Sequence edits in a nanobody against a PqqD family protein

The nanobody covers a mixed surface on its target, the PqqD family protein of an HPr-rel-A system from Plasticicumulans lactativorans. Greasy helix residues lie beside the edge of a strand, and an acidic loop borders them. Both chains are numbered sequentially from the first residue shown.

Target sequence: MVATSARGCWRINPTCILHWRHWDEGYVLFDAASGLTHALNVIGAVCLETLAAGSRDEAELAAAVRHELDLGPDELSAGELHLLLARFDELGLAEPVSA

Starting nanobody sequence: QVQLQESGGGLVQPGGSLRLSCAASGSDFDDNVQGWYRQTPGNQRELVATIGGKRSTEYADSLKGRFTISRENAENTVYLQMNSLKPEDTAIYYCKYVDPEDNLFFTSYWGQGTQVTVSS

The predicted pose of the binder on its target:
């Protein structure tokens, strides 16, 4: 990963073909391009939906997710969001925007 | 299951220093975010500092320069060095450990808290 500022910009992976299903405890996401299925909690789902609407830097993304879910000050740190984004990158769901 | 052991709290005079530690055990994941939060009576817990697996750090703006979070090289132990302590730093300090799980469910673990009291 090219080391930009500590909280770089992210986008949904443009090669994904994503299909969503909601069930009681969370969301199931099928990526038709990879053939893989992913289970997400509501924070992960809102994060990906926010990115699907446009690329965001991590601060903008954190603010949007915290607002949408009415999160308290101990519920989503910048480091925790970055960990989630890194996992999305590993799974081919999201990627940093190159400088 | 992750178990957290906090230590290092106590009574200190204004201007003094304390070093909190939080040892995490029972983890079988390489990635994590660990951090310190604090809470005064009647208020929500608030961020103090976090440190990620890439040694990325985050601090509450008001605490920058006085508090330093660090992590031991070979272990899941984080430290909070608190310098120039003020009475308003009096709080219960909680360690938080966030561990990724398969399928993007993250689990958060909290310590029992350690009291820091800054009083003359």
């Amino acid at each position: 990963m090219v080391a930009t500022s500590a909280r770089g910009c992210w986008r949904i992976n443009p090669t994904c073909i994503l299909h969503w299903r909601h069930w009681d405890e969370g969301y199931v996401l099928f990526d038709a391009a990879s053939g893989l299925t992913h289970a997400l909690n509501v924070i992960g789902a809102v994060c990906l939906e926010t990115l699907a609407a446009g690329s965001r830097d991590e601060a903008e993304l954190a603010a949007a997710v915290r607002h949408e879910l009415d999160l308290g000050p101990d519920e989503l740190s910048a480091g925790e969001l970055h960990l989630l984004l890194a996992r999305f990158d590993e799974l081919g769901l999201a990627e940093p925007v190159s400088a | 299951q992750v178990q957290l052991q906090e230590s290092g709290g106590g009574l200190v005079q204004p201007g003094g220093s304390l070093r909190l530690s939080c040892a995490a055990s029972g983890s079988d994941f390489d990635d994590n975010v660990q951090g310190w939060y604090r809470q005064t009576p009647g208020n929500q817990r608030e961020l103090v500092a976090t440190i990620g697996g890439k040694r990325s750090t985050e601090y509450a703006d008001s605490l920058k320069g006085r508090f330093t979070i660090s992590r031991e090289n070979a272990e899941n132990t984080v430290y909070l060095q608190m310098n120039s302590l003020k009475p308003e730093d009096t709080a219960i300090y909680y360690c938080k450990y966030v561990d990724p799980e398969d399928n993007l469910f993250f689990t958060s673990y909290w310590g029992q808290g350690t009291q820091v009291t800054v009083s003359s």

The greasy part of the target's surface is formed by L83, L84, F88 and L91, with R87 among them. The strand residues H38, A39 and L40 lead into N41, and the acidic residues are D74 and E75 in the loop and E80 on the helix. In the starting design, most of the contact came from the third binding loop (CDR3) of the nanobody. There L104 sat against the target's L40, R87, F88 and L91, F105 lay along A39, L40 and N41, F106 covered L83 and L84, and P100 touched L83. K96 formed a salt bridge with E80 and hydrogen-bonded to the backbone of D74. In the framework, R45 paired with D74, and in CDR2, E58 hydrogen-bonded to the backbone of A78. No binding was measured in this work: the structures and the outcomes alike were computed by a structure prediction model.

The first candidate carried the edit L104P, in CDR3. If tested, it would be expected to come out far behind the current lead, so the starting design was kept. L104 had filled the greasy patch around the target's L40, F88 and L91, whereas with P104 the model gave no placement it could trust. A likely reason is that the smaller proline ring could not replace leucine's greasy contact.

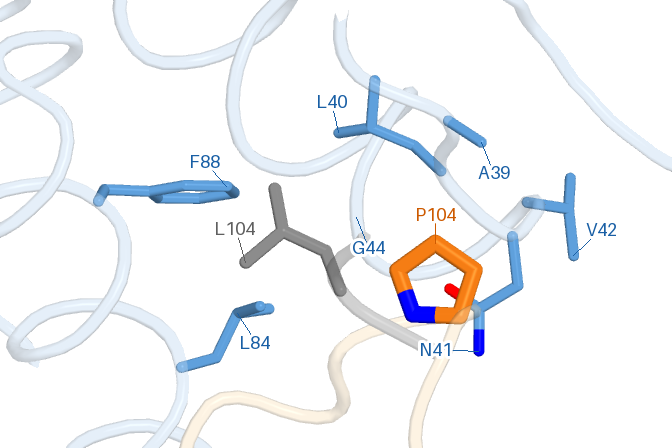
Close-up of L104P, with the variant laid onto the earlier design's pose: old side chain gray, new one orange, and the target's A39, L40, N41, V42, G44, L84 and F88 blue. Each close-up shows one of several predicted models, with close polar atoms joined by dashes; some don't hold up in repeat predictions, and the text doesn't count them.

The next candidate carried S56D, in CDR2. The model suggested that this edit left affinity for the target higher than before, and D56 was carried forward. Neither the old serine nor the new aspartate held a steady contact with the target, so the contacts do not explain the gain.

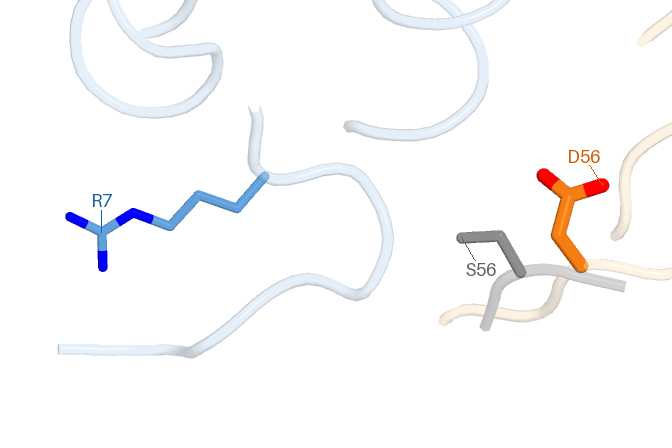
Close-up of S56D, with the target's R7 drawn.

F106D followed, in CDR3. For this variant, the interface with the target was predicted to bind worse, and the current lead stayed in place. F106 had lain against the target's L83, L84 and R87, and its backbone had hydrogen-bonded to N41. D106 touched only N41, the pose shifted, and L104 lost its contact with L91. A charged side chain was probably a poor substitute for an aromatic one beside two leucines.

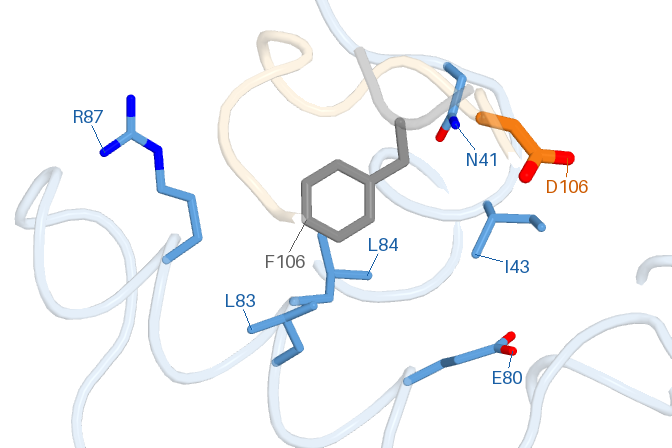
Close-up of F106D, with the target's N41, I43, E80, L83, L84 and R87 drawn.

Two CDR3 edits then came together, P100F and F106N. Their predicted effect on binding, relative to the current lead, was essentially nothing, and the pair was not adopted. F100 reached the target's L83 and L84, where P100 had met only L83, and its backbone hydrogen-bonded to R87. N106 hydrogen-bonded to N41 but gave up the contacts of F106 with L83, L84 and R87. The new greasy contact may have offset the lost one, though this candidate alone could not show it.

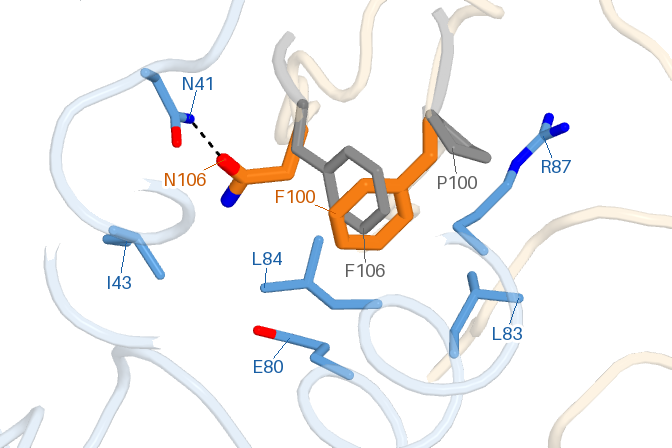
Close-up of P100F and F106N, with the target's N41, I43, E80, L83, L84 and R87 drawn.

P100F was then made alone, with F106 left in place. If tested, it should come out far ahead of the current lead, and F100 was carried forward. The new side chain lay against the target's L84 and R87, while L104 gained H38 and F106 exchanged R87 for E80. The larger aromatic ring probably covered the greasy helix better than proline had. Set beside the previous candidate, the result also implies that F106N had cost most of the predicted benefit of F100.

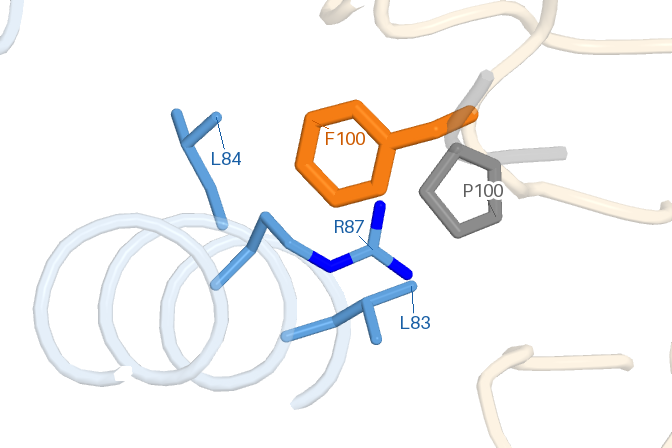
Close-up of P100F, with the target's L83, L84 and R87 drawn.

At the neighboring position in CDR3, the edit was D99L. The model suggested that it left affinity for the target where it was, and D99 was retained. Both the aspartate and the leucine only grazed the target's L83. With so little contact on either side of the change, a greasy side chain probably had little to act on here.

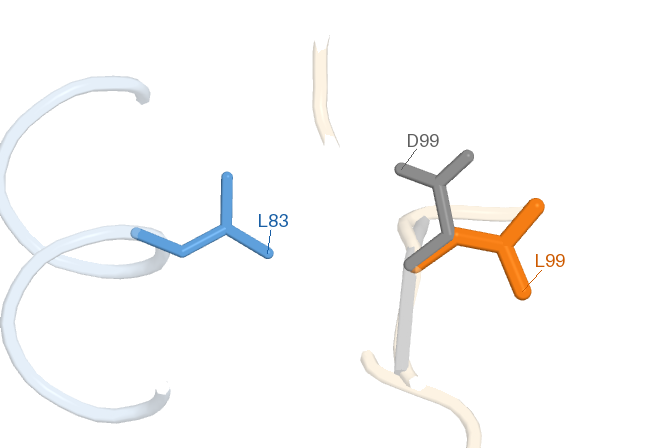
Close-up of D99L, with the target's L83 drawn.

F105M came next, also in CDR3. For this variant, the interface with the target was predicted to bind no differently, and F105 stayed. Phenylalanine and methionine touched the same three target residues, A39, L40 and N41. Both side chains are large and greasy, which may be all that this strand edge asks for.

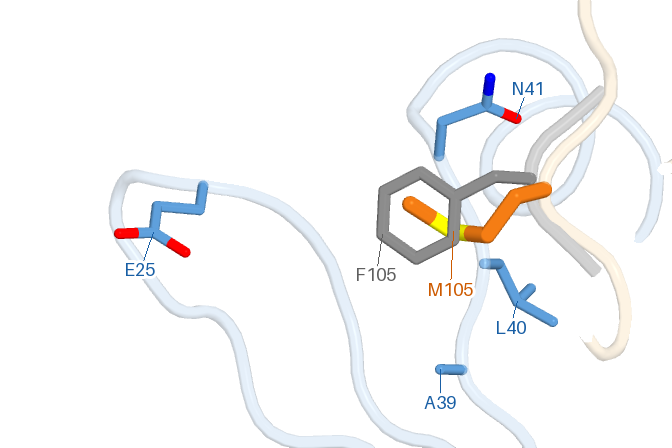
Close-up of F105M, with the target's E25, A39, L40 and N41 drawn.

Two adjacent CDR3 edits, V98T and D99S, were then made together. Their predicted effect on binding, relative to the current lead, was to improve it, and both were carried forward. V98 had rested against the target's E80; T98 kept that contact and added a hydrogen bond to the same residue. S99, like D99 before it, only grazed L83. The polar threonine may suit the acidic E80 better than valine, but the two edits were not separated, so the gain belongs to the pair.

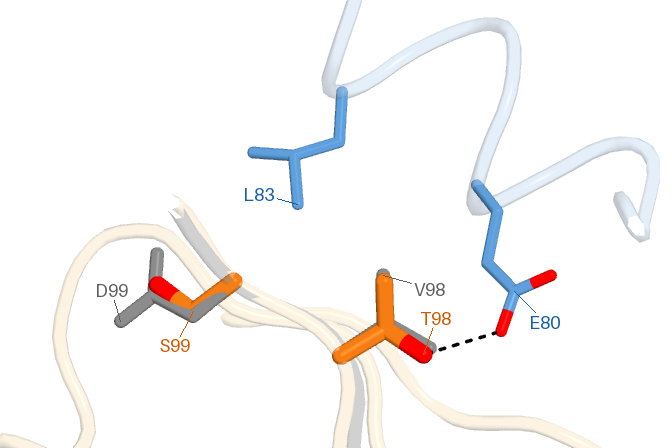
Close-up of V98T and D99S, with the target's E80 and L83 drawn.

F100N and S108T formed the next candidate. If tested, it would be expected to come out far behind the current lead, and neither edit was kept. In the lead, F100 lay against the target's L83, L84 and R87; N100 kept only R87. The salt bridge between the nanobody's D31 and the target's R87 was lost, as was the hydrogen bond from N103 to the backbone of A39, although F105 gained contacts with L84, F88 and L91. S108 had only grazed E80, and T108 held no steady contact. The small polar asparagine probably suited the leucines poorly, though the share of S108T is unknown.

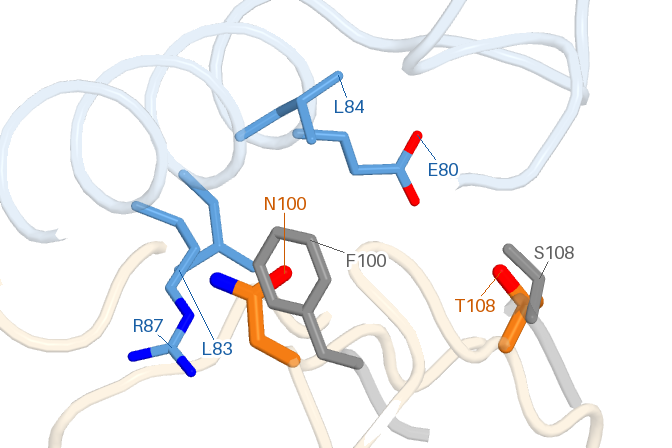
Close-up of F100N and S108T, with the target's E80, L83, L84 and R87 drawn.

E58D shortened an acidic side chain in CDR2. The model suggested that it left affinity for the target where it was, and E58 was retained. E58 had hydrogen-bonded to the backbone of the target's A78 and G79, while D58 merely grazed A78. The shorter side chain probably fell short of these partners, yet their loss carried no visible penalty, which the contacts do not explain.

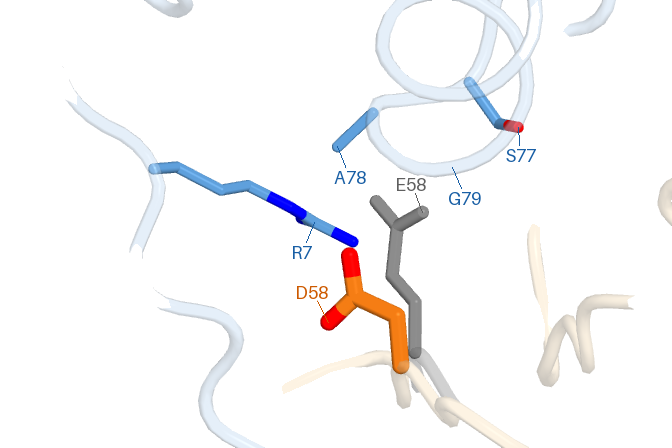
Close-up of E58D, with the target's R7, S77, A78 and G79 drawn.

K96L removed a positive charge from CDR3. For this variant, the interface with the target was predicted to bind far worse, and K96 was kept. The lysine had formed a salt bridge with the target's E80 and a hydrogen bond to the backbone of D74. With L96, the model no longer settled on a reliable placement. Leucine can offer neither interaction, which probably matters on so acidic a part of the target.

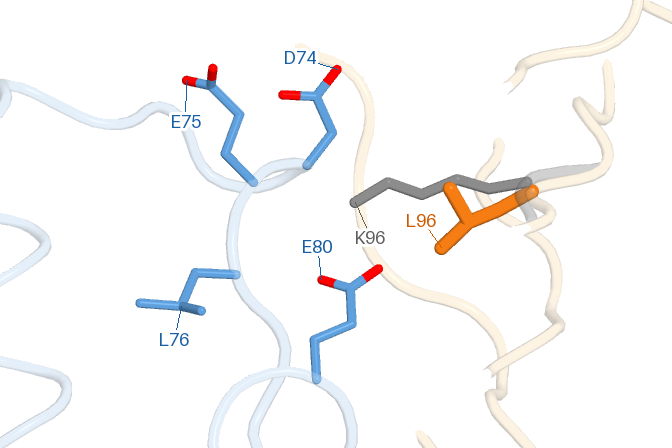
Close-up of K96L, with the variant laid onto the earlier design's pose and the target's D74, E75, L76 and E80 drawn.

F100Y returned to the position gained earlier. Its predicted effect on binding, relative to the current lead, was to reduce it, and F100 stayed. Y100 still touched the target's L83 and R87 but lost L84. The salt bridge from D31 to R87 and the hydrogen bond from N103 to the backbone of A39 also disappeared. The added hydroxyl probably made the side chain less suited to this greasy site.

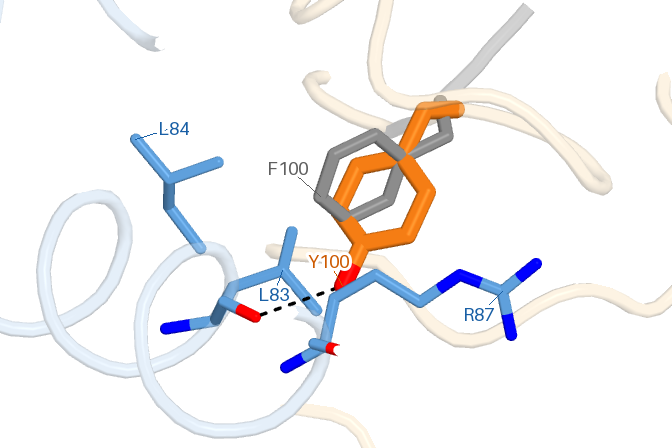
Close-up of F100Y, with the target's L83, L84 and R87 drawn.

F100L and F105Y were then combined. If tested, this candidate should come out level with the current lead, and neither edit was adopted. L100 kept all three partners of F100 (L83, L84 and R87), and Y105 kept those of F105 (A39, L40 and N41). Nearby, N103 lost its contact with H38 and its hydrogen bond to A39, while F106 exchanged L83 for L76. The preserved contacts fit the level result, although opposing effects of the two edits cannot be excluded.

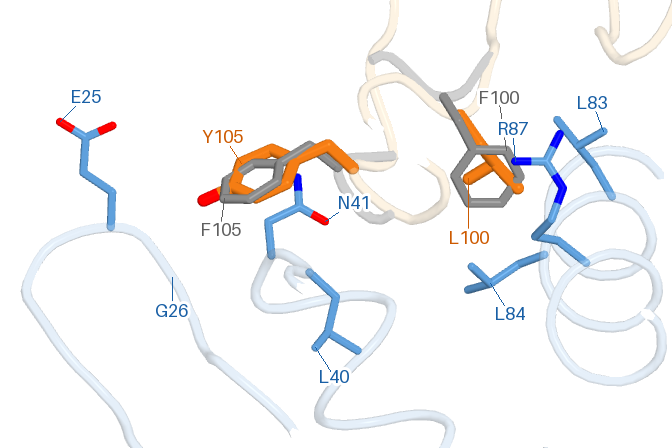
Close-up of F100L and F105Y, with the target's E25, G26, L40, N41, L83, L84 and R87 drawn.

F106T tested a smaller, polar side chain in CDR3. The model suggested that it left affinity for the target lower than before, and F106 was kept. T106 retained the backbone hydrogen bond to the target's N41 and added one from its side chain, but lost the contacts of F106 with I43, E80, L83 and L84. N103 gained hydrogen bonds to H38 and R87. The added polar contacts probably did not repay the lost greasy coverage.

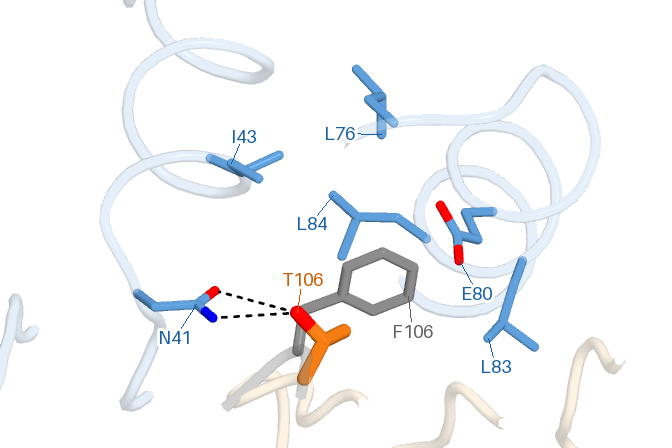
Close-up of F106T, with the target's N41, I43, L76, E80, L83 and L84 drawn.

K96R and N103I, both in CDR3, were made together. For this variant, the interface with the target was predicted to bind worse, and the lead was unchanged. R96 kept the salt bridge with the target's E80 and the hydrogen bond to the backbone of D74, and it added contacts with E75. I103 lost the side-chain hydrogen bond of N103 to the backbone of A39 and its contacts with H38 and A39, touching L91 instead. Because arginine kept the positive charge, the loss of the polar asparagine is the likelier cause, but the pair was never separated.

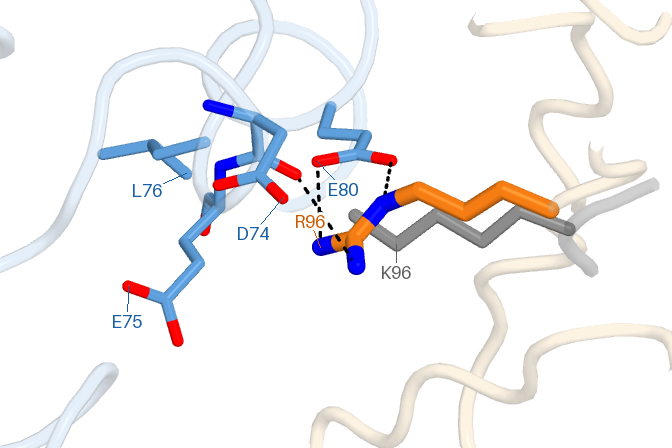
Close-up of K96R, with the target's D74, E75, L76 and E80 drawn.

T50Y placed a large aromatic side chain in CDR2. Its predicted effect on binding, relative to the current lead, was essentially nothing, and T50 was retained. T50 had only grazed the target's S77, whereas Y50 lay against S77 and G79 and hydrogen-bonded to the backbone of G79. D30 also gained a salt bridge with R87, but E58 lost its contacts with A78. The gains and losses may have cancelled.

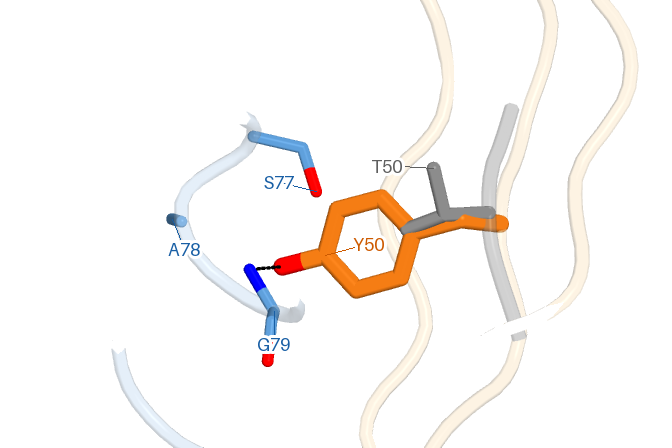
Close-up of T50Y, with the target's S77, A78 and G79 drawn.

The best design overall was therefore the lead carrying S56D, P100F, V98T and D99S, which was predicted to bind far better than the starting nanobody.

Final nanobody sequence: QVQLQESGGGLVQPGGSLRLSCAASGSDFDDNVQGWYRQTPGNQRELVATIGGKRDTEYADSLKGRFTISRENAENTVYLQMNSLKPEDTAIYYCKYTSFEDNLFFTSYWGQGTQVTVSS

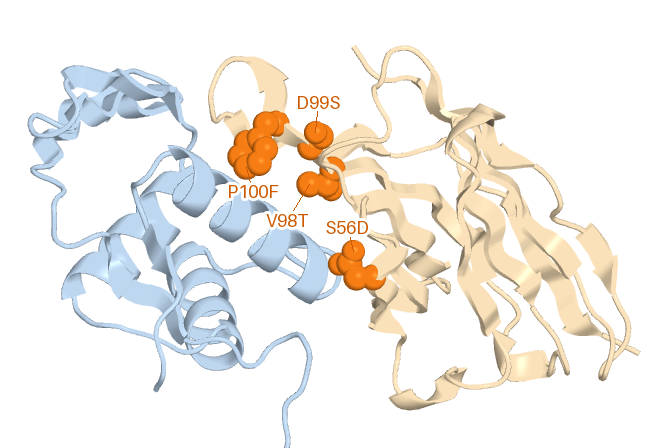
The whole final complex, with the target pale blue, the binder pale orange, and the side chains that differ from the start shown as orange spheres.

What this target appears to want is a greasy CDR3 flanked by well-placed charge. The predictions favor a large, purely greasy side chain at position 100, against the target's L83, L84 and R87: phenylalanine far surpassed proline, tyrosine was worse, and leucine held level in a pair. Position 106 calls for phenylalanine over L83 and L84, since aspartate and threonine each lowered predicted binding and asparagine apparently did so too. L104 should remain greasy, and proline there is to be avoided. Position 105 is more tolerant, accepting methionine and, within a pair, tyrosine.

At position 96, the predictions favor a positive charge facing E80 and the acidic loop. Lysine served well and leucine very poorly, while arginine was seen only alongside N103I, so its own merit remains open. Threonine at 98 and serine at 99 are favored as a pair, and aspartate at 56 is favored without a visible reason. Positions 50 and 58 gave little response, even when their contacts changed. A new contact was thus no guarantee of a predicted gain; the surer course is to keep the greasy core and the lysine intact.